# Designing a nanobody against a cupin domain-containing protein

The target, a cupin domain-containing protein from Bacilli: MKKISTANHLGEKNKHVEKVLSLANADVVNIQLKAGEEIPEHDSKRDVVIVIRQGEVKFTVEGNEVHLREGDFLQLNPVEKHSLTAISEIDIVVFQIVAGE

The starting nanobody, numbered sequentially along its chain: QVQLQESGGGLEQPGGSLRLSCATSGVPFSSLQMGWYRQAPGKQRELVATFIKPDKTYYADFVEGRFTISRDNAKNTVYLQMNGLRPEDTAVYYCHAEYRSAPGRPLERYWGQGTQVTVSS

This is the structural model for those sequences.
Amino acid sequence: MKKISTANHLGEKNKHVEKVLSLANADVVNIQLKAGEEIPEHDSKRDVVIVIRQGEVKFTVEGNEVHLREGDFLQLNPVEKHSLTAISEIDIVVFQIVAGE
Amino acid sequence: QVQLQESGGGLEQPGGSLRLSCATSGVPFSSLQMGWYRQAPGKQRELVATFIKPDKTYYADFVEGRFTISRDNAKNTVYLQMNGLRPEDTAVYYCHAEYRSAPGRPLERYWGQGTQVTVSS
Repeated sequence: MKKISTANHLGEKNKHVEKVLSLANADVVNIQLKAGEEIPEHDSKRDVVIVIRQGEVKFTVEGNEVHLREGDFLQLNPVEKHSLTAISEIDIVVFQIVAGE
Repeated sequence: QVQLQESGGGLEQPGGSLRLSCATSGVPFSSLQMGWYRQAPGKQRELVATFIKPDKTYYADFVEGRFTISRDNAKNTVYLQMNGLRPEDTAVYYCHAEYRSAPGRPLERYWGQGTQVTVSS
């Protein structure tokens, strides 16, 4: 059993990206952005599940925009290209899971 | 410490216009990240429009170009110009601010008391 706590780093920086857990078949990443900050377009070979812990964020996935807020989940298939822009200050958790089969 | 006061709501007909104002005090206006939310009866509060950075804005999809957020730094005031009003715009509109008093301090979020906008069907 491991308990992992994440501190807020946005008092000192505009963007914080930290892998907070590495398992054999998954990585867990915490992303914190000040309003207006962005993560540029990229994709992953893994299944991606994103949980919005705090704030408002706009994702663009394969050219389609989706607005997410606190408590929302977003699932991304492998190789779907995506970017995000913080609409307010945000804290999100990203699960990157080795795709099945 | 941060105080927000909305005004400008009221009753309007479809296609009409209203201008909401949110006066701020208590901290430097330039330190506030400001926006507008709304809440209709039985629905969750939802973002309408917000400043992201001094020169960038975000609008929810339902705005469809009808609303404009603006500000007057000399008056420490944020506005929401609402044109082409529809009955589905009926809601209480809230001014919202995010504020951090110093590096390393927690983010503070503030809400106004709300102003009612009613668009008759």

All structures and binding effects here are calculated, and only experiments could confirm them.

## CDR2 and target Ile87

The first mutant changes binder Tyr58, which rests against target Ile87, to Thr. The predicted result is no net effect on binding, so the starting design remains the parent sequence. Thr still reaches Ile87, which may be enough in this background, although binder Leu47 loses contact with target His67.

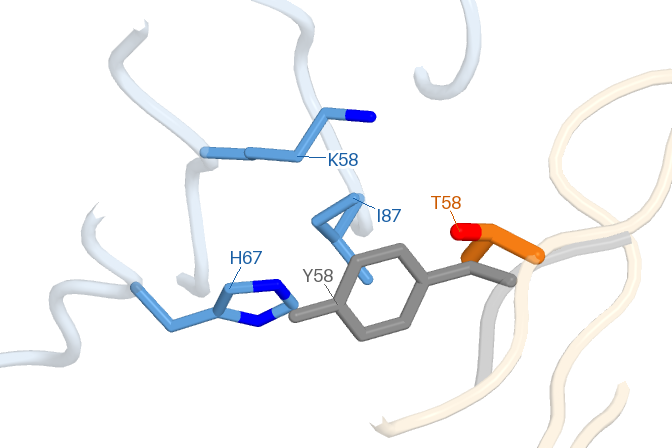
Tyr58 to Thr near target Lys58, His67 and Ile87, with the old side chain gray, the new one orange and target residues blue. The close-ups each come from a single predicted structure, whose polar contacts are dashed; the discussion ignores those that don't recur across predictions.

Next come Lys53 to Leu and Pro103 to Gln. Binder Lys53 lies against target Gly36 and forms a salt bridge with Glu37, while Pro103 in CDR3 grazes target Gly11. Relative to the parent sequence, the pair seems to disfavor the modelled complex, and no reliable pose emerges. Losing a positive charge beside an acidic residue could be responsible, but the two changes cannot be separated.

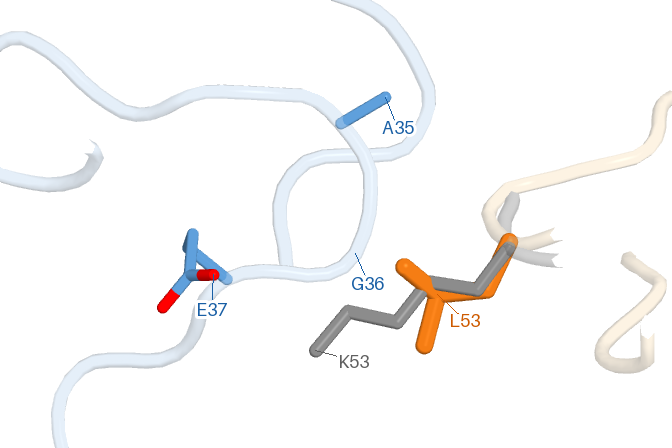
Lys53 to Leu, overlaid on the earlier pose, near target Ala35, Gly36 and Glu37.

Thr50 to Leu and Tyr58 to Glu alter two binder residues at target Ile87, which Thr50 only brushes and Tyr58 leans on. Predicted binding goes down, and the placement becomes uncertain. A carboxylate is a poor partner for isoleucine, though the bulkier Leu50 might also interfere.

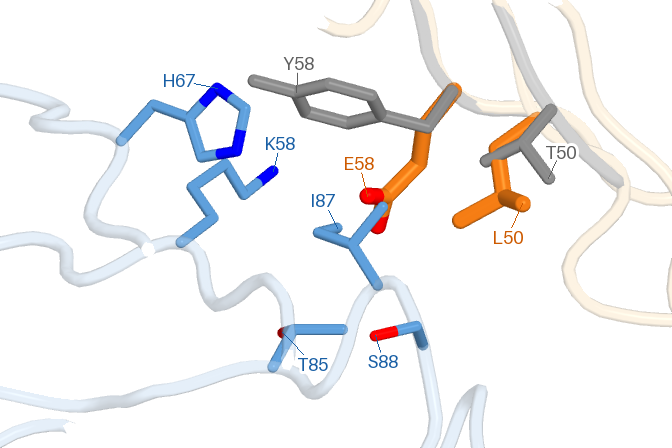
Tyr58 to Glu and Thr50 to Leu, overlaid on the earlier pose, near target Lys58, His67, Thr85, Ile87 and Ser88.

Binder Ile52, which touches target Ala35, Gly36 and Ile87, is changed to Phe. Computed binding improves, and this mutant becomes the parent sequence. Phe52 keeps Gly36 and Ile87 but not Ala35, and binder Lys53 loses its salt bridge to target Glu37. The contacts alone don't explain the gain, but a flat ring may fit well over the backbone that glycine leaves exposed.

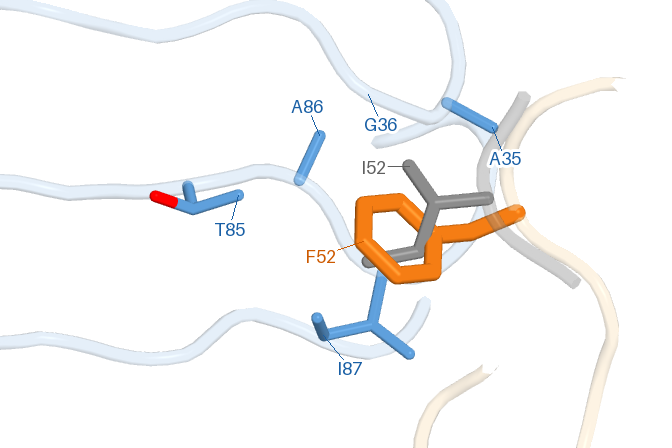
Ile52 to Phe near target Ala35, Gly36, Thr85, Ala86 and Ile87.

## The CDR3 tip and the CDR2 patch

Binder Pro103, with its faint contact to target Gly11, now becomes Lys. Compared with the parent sequence, this is predicted to favor complex formation, and it is carried forward. Lys103 only skims target Gly11 and Glu12, with no salt bridge. Loose attraction to Glu12 or a freer loop backbone might account for the benefit.

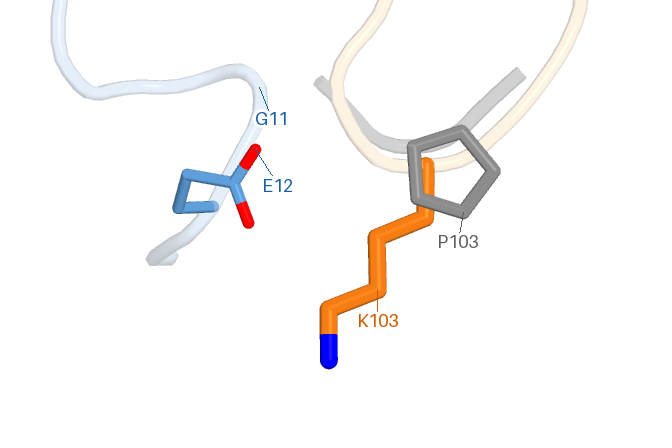
Pro103 to Lys near target Gly11 and Glu12.

Another mutant pairs Lys53 to Met with Gly104 to Ala. Binder Lys53 sits against target Gly36, and Gly104 makes a backbone-to-backbone hydrogen bond with target Gly11. Predicted binding falls sharply, with no dependable pose. Met removes a charge, and Ala restricts a backbone that may need glycine's freedom. Either could matter.

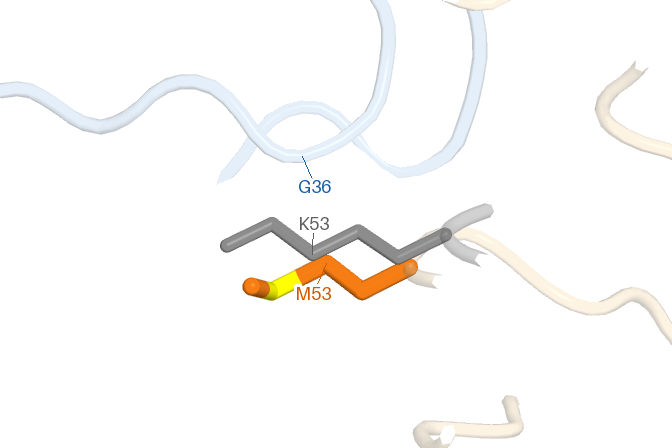
Lys53 to Met near target Gly36.

Binder Tyr58, which in the current parent sequence touches target Lys58, His67 and Ile87, is changed to Met. Modelled binding weakens. Met keeps His67 and Ile87 but loses target Lys58, and binder Gln44 no longer rests against target Arg69. A flexible chain may cover this patch less well than a ring, so hydrophobicity alone seems insufficient.

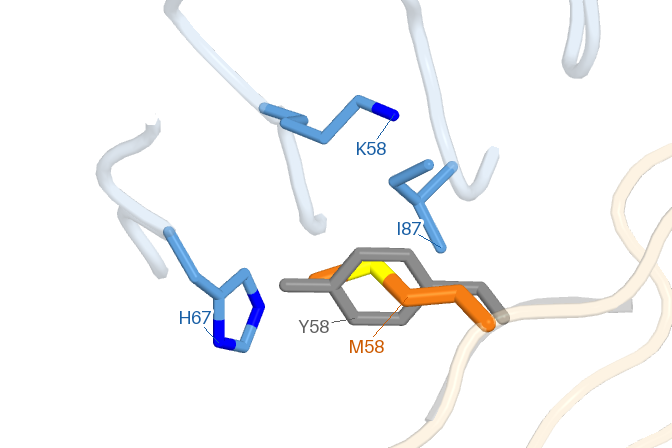
Tyr58 to Met near target Lys58, His67 and Ile87.

Phe52 goes back to Ile, together with Glu98 to Val. Binder Phe52 covers target Gly36, Thr85 and Ile87, while Glu98 touches target Ser88 and hydrogen-bonds to the backbone of Glu89. Against the parent sequence, the pair strongly disfavors the predicted complex and leaves its geometry unresolved. Ile already scored below Phe here, and Val has no side-chain group for that hydrogen bond, so both may contribute.

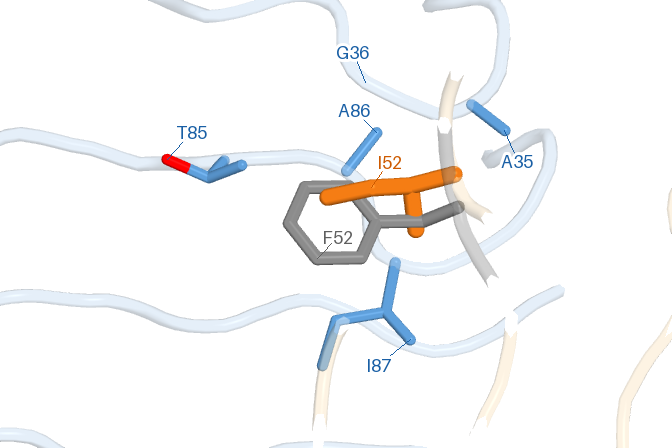
Phe52 to Ile near target Ala35, Gly36, Thr85, Ala86 and Ile87.

Phe52 to Trp puts a larger ring on the same patch of target Gly36, Thr85 and Ile87. Computed binding is far lower, and no convincing pose is found. Since this is the only change, being aromatic is evidently not enough. The indole is probably too large or the wrong shape.

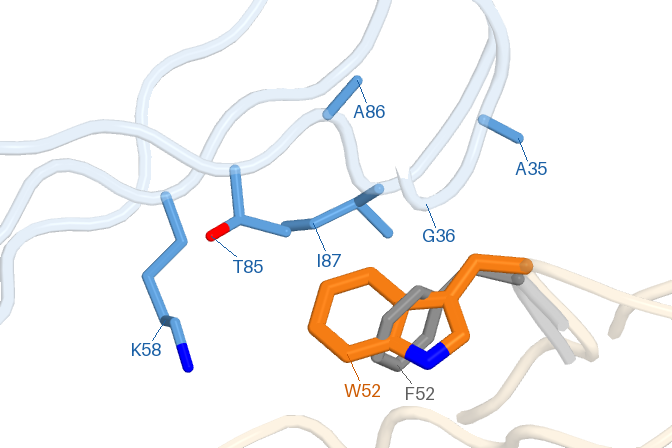
Phe52 to Trp near target Ala35, Gly36, Lys58, Thr85, Ala86 and Ile87.

The binder is next changed by Phe52 to Asn and Leu107 to Asn, replacing that same ring and a leucine that lies against target Glu89. A large loss of binding is predicted, with no settled placement. A small polar amide seems a poor substitute for Phe over Ile87, but the share due to Asn107 is unknown.

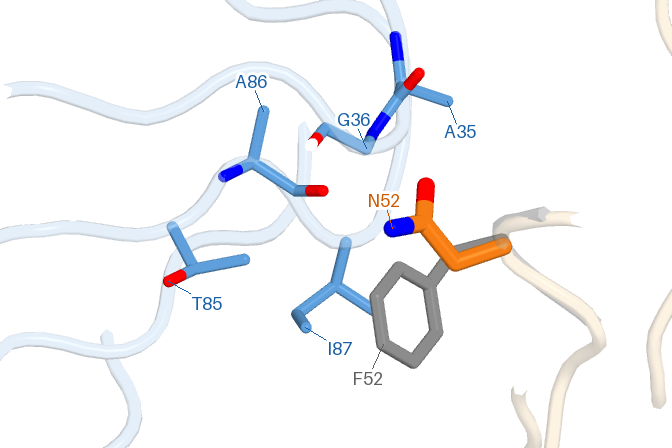
Phe52 to Asn, overlaid on the earlier pose, near target Ala35, Gly36, Thr85, Ala86 and Ile87.

## The target's N-terminal loop and the His67 patch

Ser101 to Glu is combined with Leu107 to Ser. Binder Ser101 has no consistent target contact, and Leu107 touches target Glu89. Relative to the parent sequence, the pair is expected to favor complex formation, and both changes are kept.

Ser107 hydrogen-bonds to target Asn8 and Glu89 and touches Leu10, while Glu101 just reaches target Asn14 and Lys34. Elsewhere, binder Lys53 gains a salt bridge to target Glu38, and binder Glu98 presses against target Glu89 despite their like charges. Binder Gln33 loses target Ala35, Tyr37 loses its hydrogen bond to target Glu56, and Gln44 loses target Arg69. A small hydroxyl plausibly suits the polar site better than leucine, but with two changes and so many shifted contacts, neither can claim the gain.

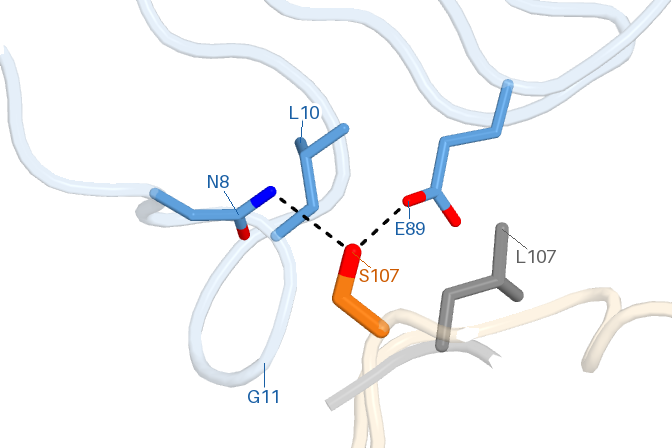
Leu107 to Ser near target Asn8, Leu10, Gly11 and Glu89.

Phe52 to Leu comes with Tyr58 to Arg. Binder Phe52 now makes a backbone hydrogen bond with target Gly36 and touches Thr85 and Ile87, while Tyr58 rests on target His67 and Ile87. Predicted binding drops steeply, and no pose is trustworthy. Removing both rings around Ile87 probably costs packing, and Arg may also be repelled by target Lys58.

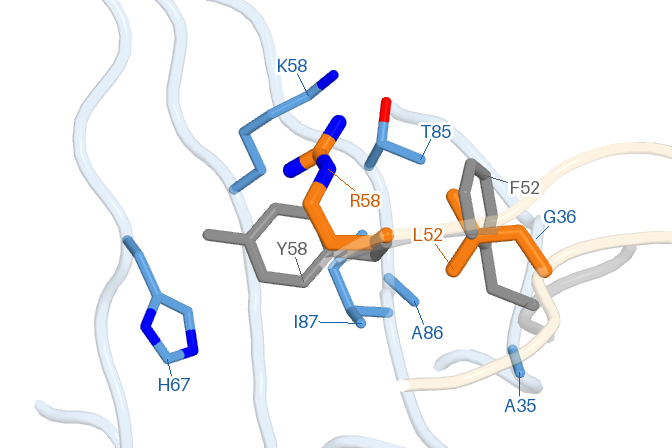
Tyr58 to Arg and Phe52 to Leu, overlaid on the earlier pose, near target Gly36, Lys58, His67, Thr85 and Ile87.

The next mutant carries Tyr58 to Glu and Ala102 to Gly. Binder Tyr58 contacts target His67 and Ile87, and Ala102 nestles against target Gly11, Glu12 and Lys13, with a backbone hydrogen bond to Asn14. Computed binding is severely impaired, and the pose is undetermined. Glu again puts charge beside Ile87, while Gly removes a methyl group and may loosen CDR3, so the cause could lie at either site.

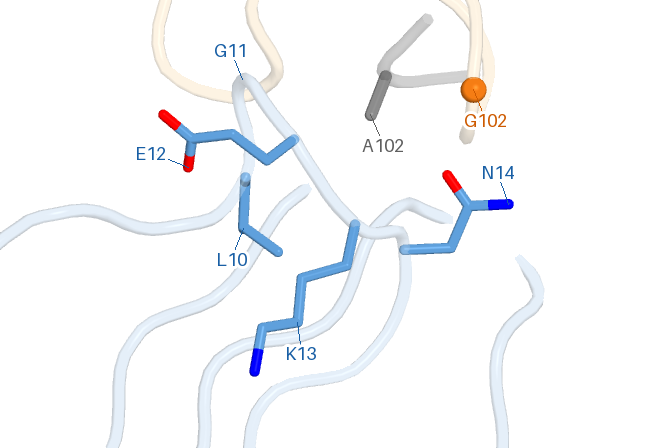
Ala102 to Gly, overlaid on the earlier pose, near target Leu10, Gly11, Glu12, Lys13 and Asn14.

Tyr58 to Ser, on its own, shortens the binder side chain spanning target His67 and Ile87. Compared with the parent sequence, it seems to disfavor the modelled complex. Ser still touches Ile87 but misses His67, so reduced coverage is a likely reason. The tolerated Thr has an extra methyl group, though it was also tested in a different background.

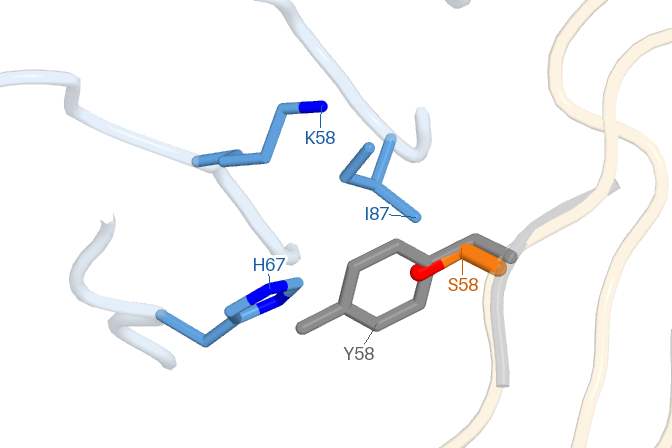
Tyr58 to Ser near target Lys58, His67 and Ile87.

Tyr58 to Asn and Gly104 to Glu replace the binder's ring at target His67 and Ile87 and the glycine whose backbone bonds to target Gly11. Predicted binding is far down, with no credible pose. Asn offers little nonpolar surface, and Glu could strain the loop or repel target Glu12. As before, the effect of losing Gly104 is not isolated.

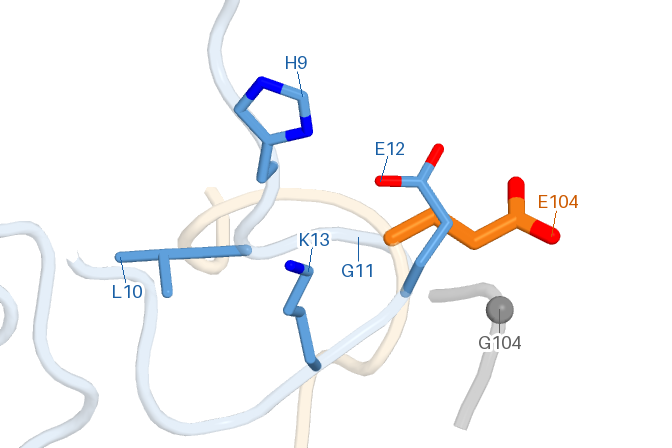
Gly104 to Glu, overlaid on the earlier pose, near target His9, Leu10, Gly11, Glu12 and Lys13.

## The start of CDR3, target Lys34 and Glu89

Binder Arg100, which in this parent sequence only grazes target Lys34, is changed to Glu. The predicted result is a major loss of binding, without a well-defined pose. So faint a contact doesn't explain this. Arg100 formed a salt bridge with target Glu89 in the starting design, and its charge may still offset that residue and the binder's own Glu98 and Glu101.

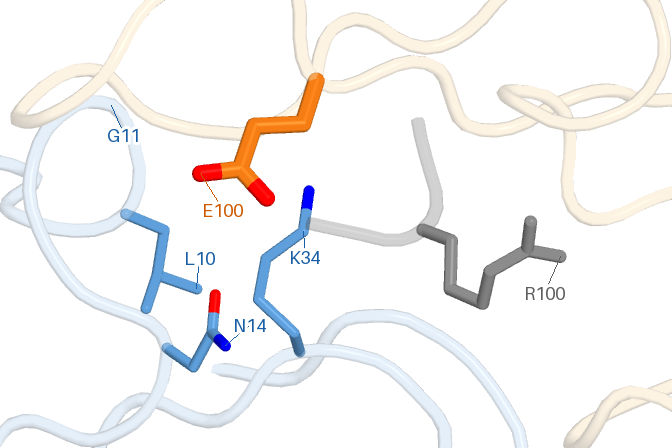
Arg100 to Glu, overlaid on the earlier pose, near target Leu10, Gly11, Asn14 and Lys34.

Glu98 to Asp shortens a binder side chain that touches target Ser88 and Glu89 and hydrogen-bonds to the Glu89 backbone. Relative to the parent sequence, complex formation is predicted to suffer. Asp stays against the like-charged Glu89 but loses Ser88 and the hydrogen bond. Binder Ala102 also loses target Gly11, and Ser107 its bond to target Asn8. The shorter acid apparently keeps the repulsion without the reach that compensates for it.

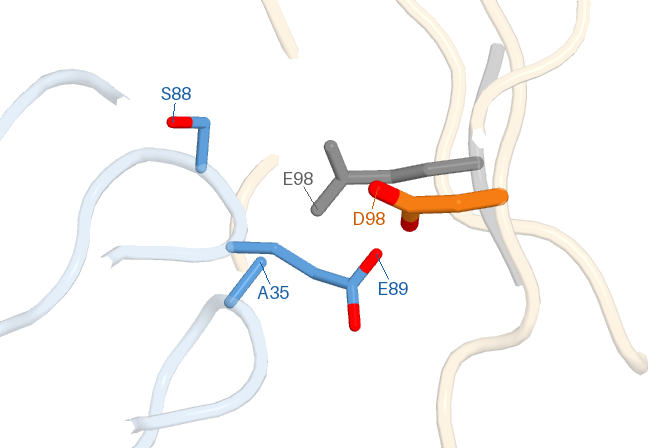
Glu98 to Asp near target Ala35, Ser88 and Glu89.

Tyr99 to Asn alters a binder residue whose backbone hydrogen-bonds to target Lys34. Modelled binding falls a long way. Asn99 makes no lasting target contact, the backbone of binder Arg100 takes over the bond to Lys34, and Ala102 loses its packing against target Gly11, Glu12 and Lys13. This suggests that the tyrosine ring helps hold CDR3 in shape.

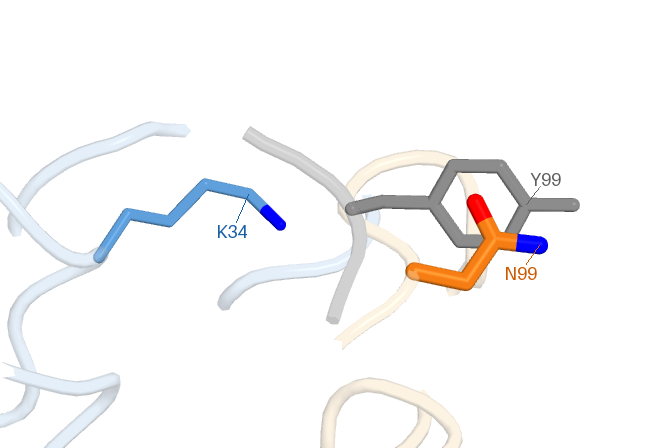
Tyr99 to Asn near target Lys34.

## What this target wants

The best design carries Ile52 to Phe, Ser101 to Glu, Pro103 to Lys and Leu107 to Ser. Its predicted binding is far better than that of the start, although confidence in the modelled interface is only moderate.

Its sequence is: QVQLQESGGGLEQPGGSLRLSCATSGVPFSSLQMGWYRQAPGKQRELVATFFKPDKTYYADFVEGRFTISRDNAKNTVYLQMNGLRPEDTAVYYCHAEYREAKGRPSERYWGQGTQVTVSS

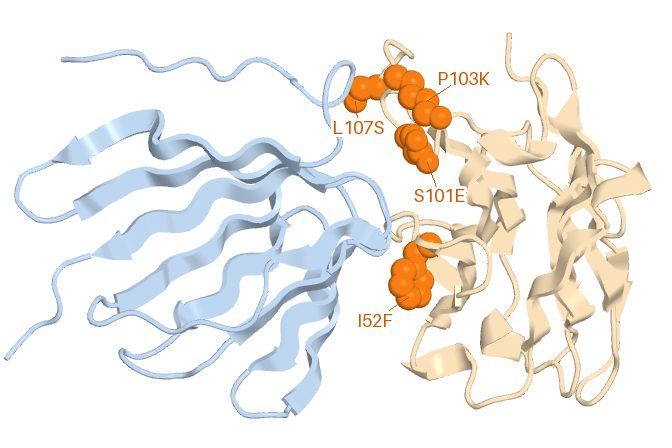
The final complex, with the target pale blue, the binder pale orange and side chains that differ from the start as orange spheres.

The predictions favor two rings around target Ile87: binder Phe52, which also meets target Gly36 and Thr85, and Tyr58, which reaches target His67. Phe beats both Ile and Trp at 52. At 58, Met and Ser are worse than Tyr, and Thr only matches it in the starting background. Binder Lys53 adds a salt bridge to target Glu38, though it was never changed alone, and framework Tyr37 and Leu47 rest against target Glu56.

In CDR3, the predictions favor the reach of Glu98 toward the target's Glu89 backbone, the ring of Tyr99, and Arg and Lys at 100 and 103. Small residues line the target's N-terminal loop: Ala102 and Gly104 bond through their backbones, and Ser107 links target Asn8 and Glu89. Support for these three, and for Glu101, comes only from contacts and paired changes.

The models argue against an oversized ring at 52, a shorter acid at 98, a small amide at 99 and charge reversal at 100. More tentatively, they discourage charged residues beside target Ile87 and any side chain in place of binder Gly104.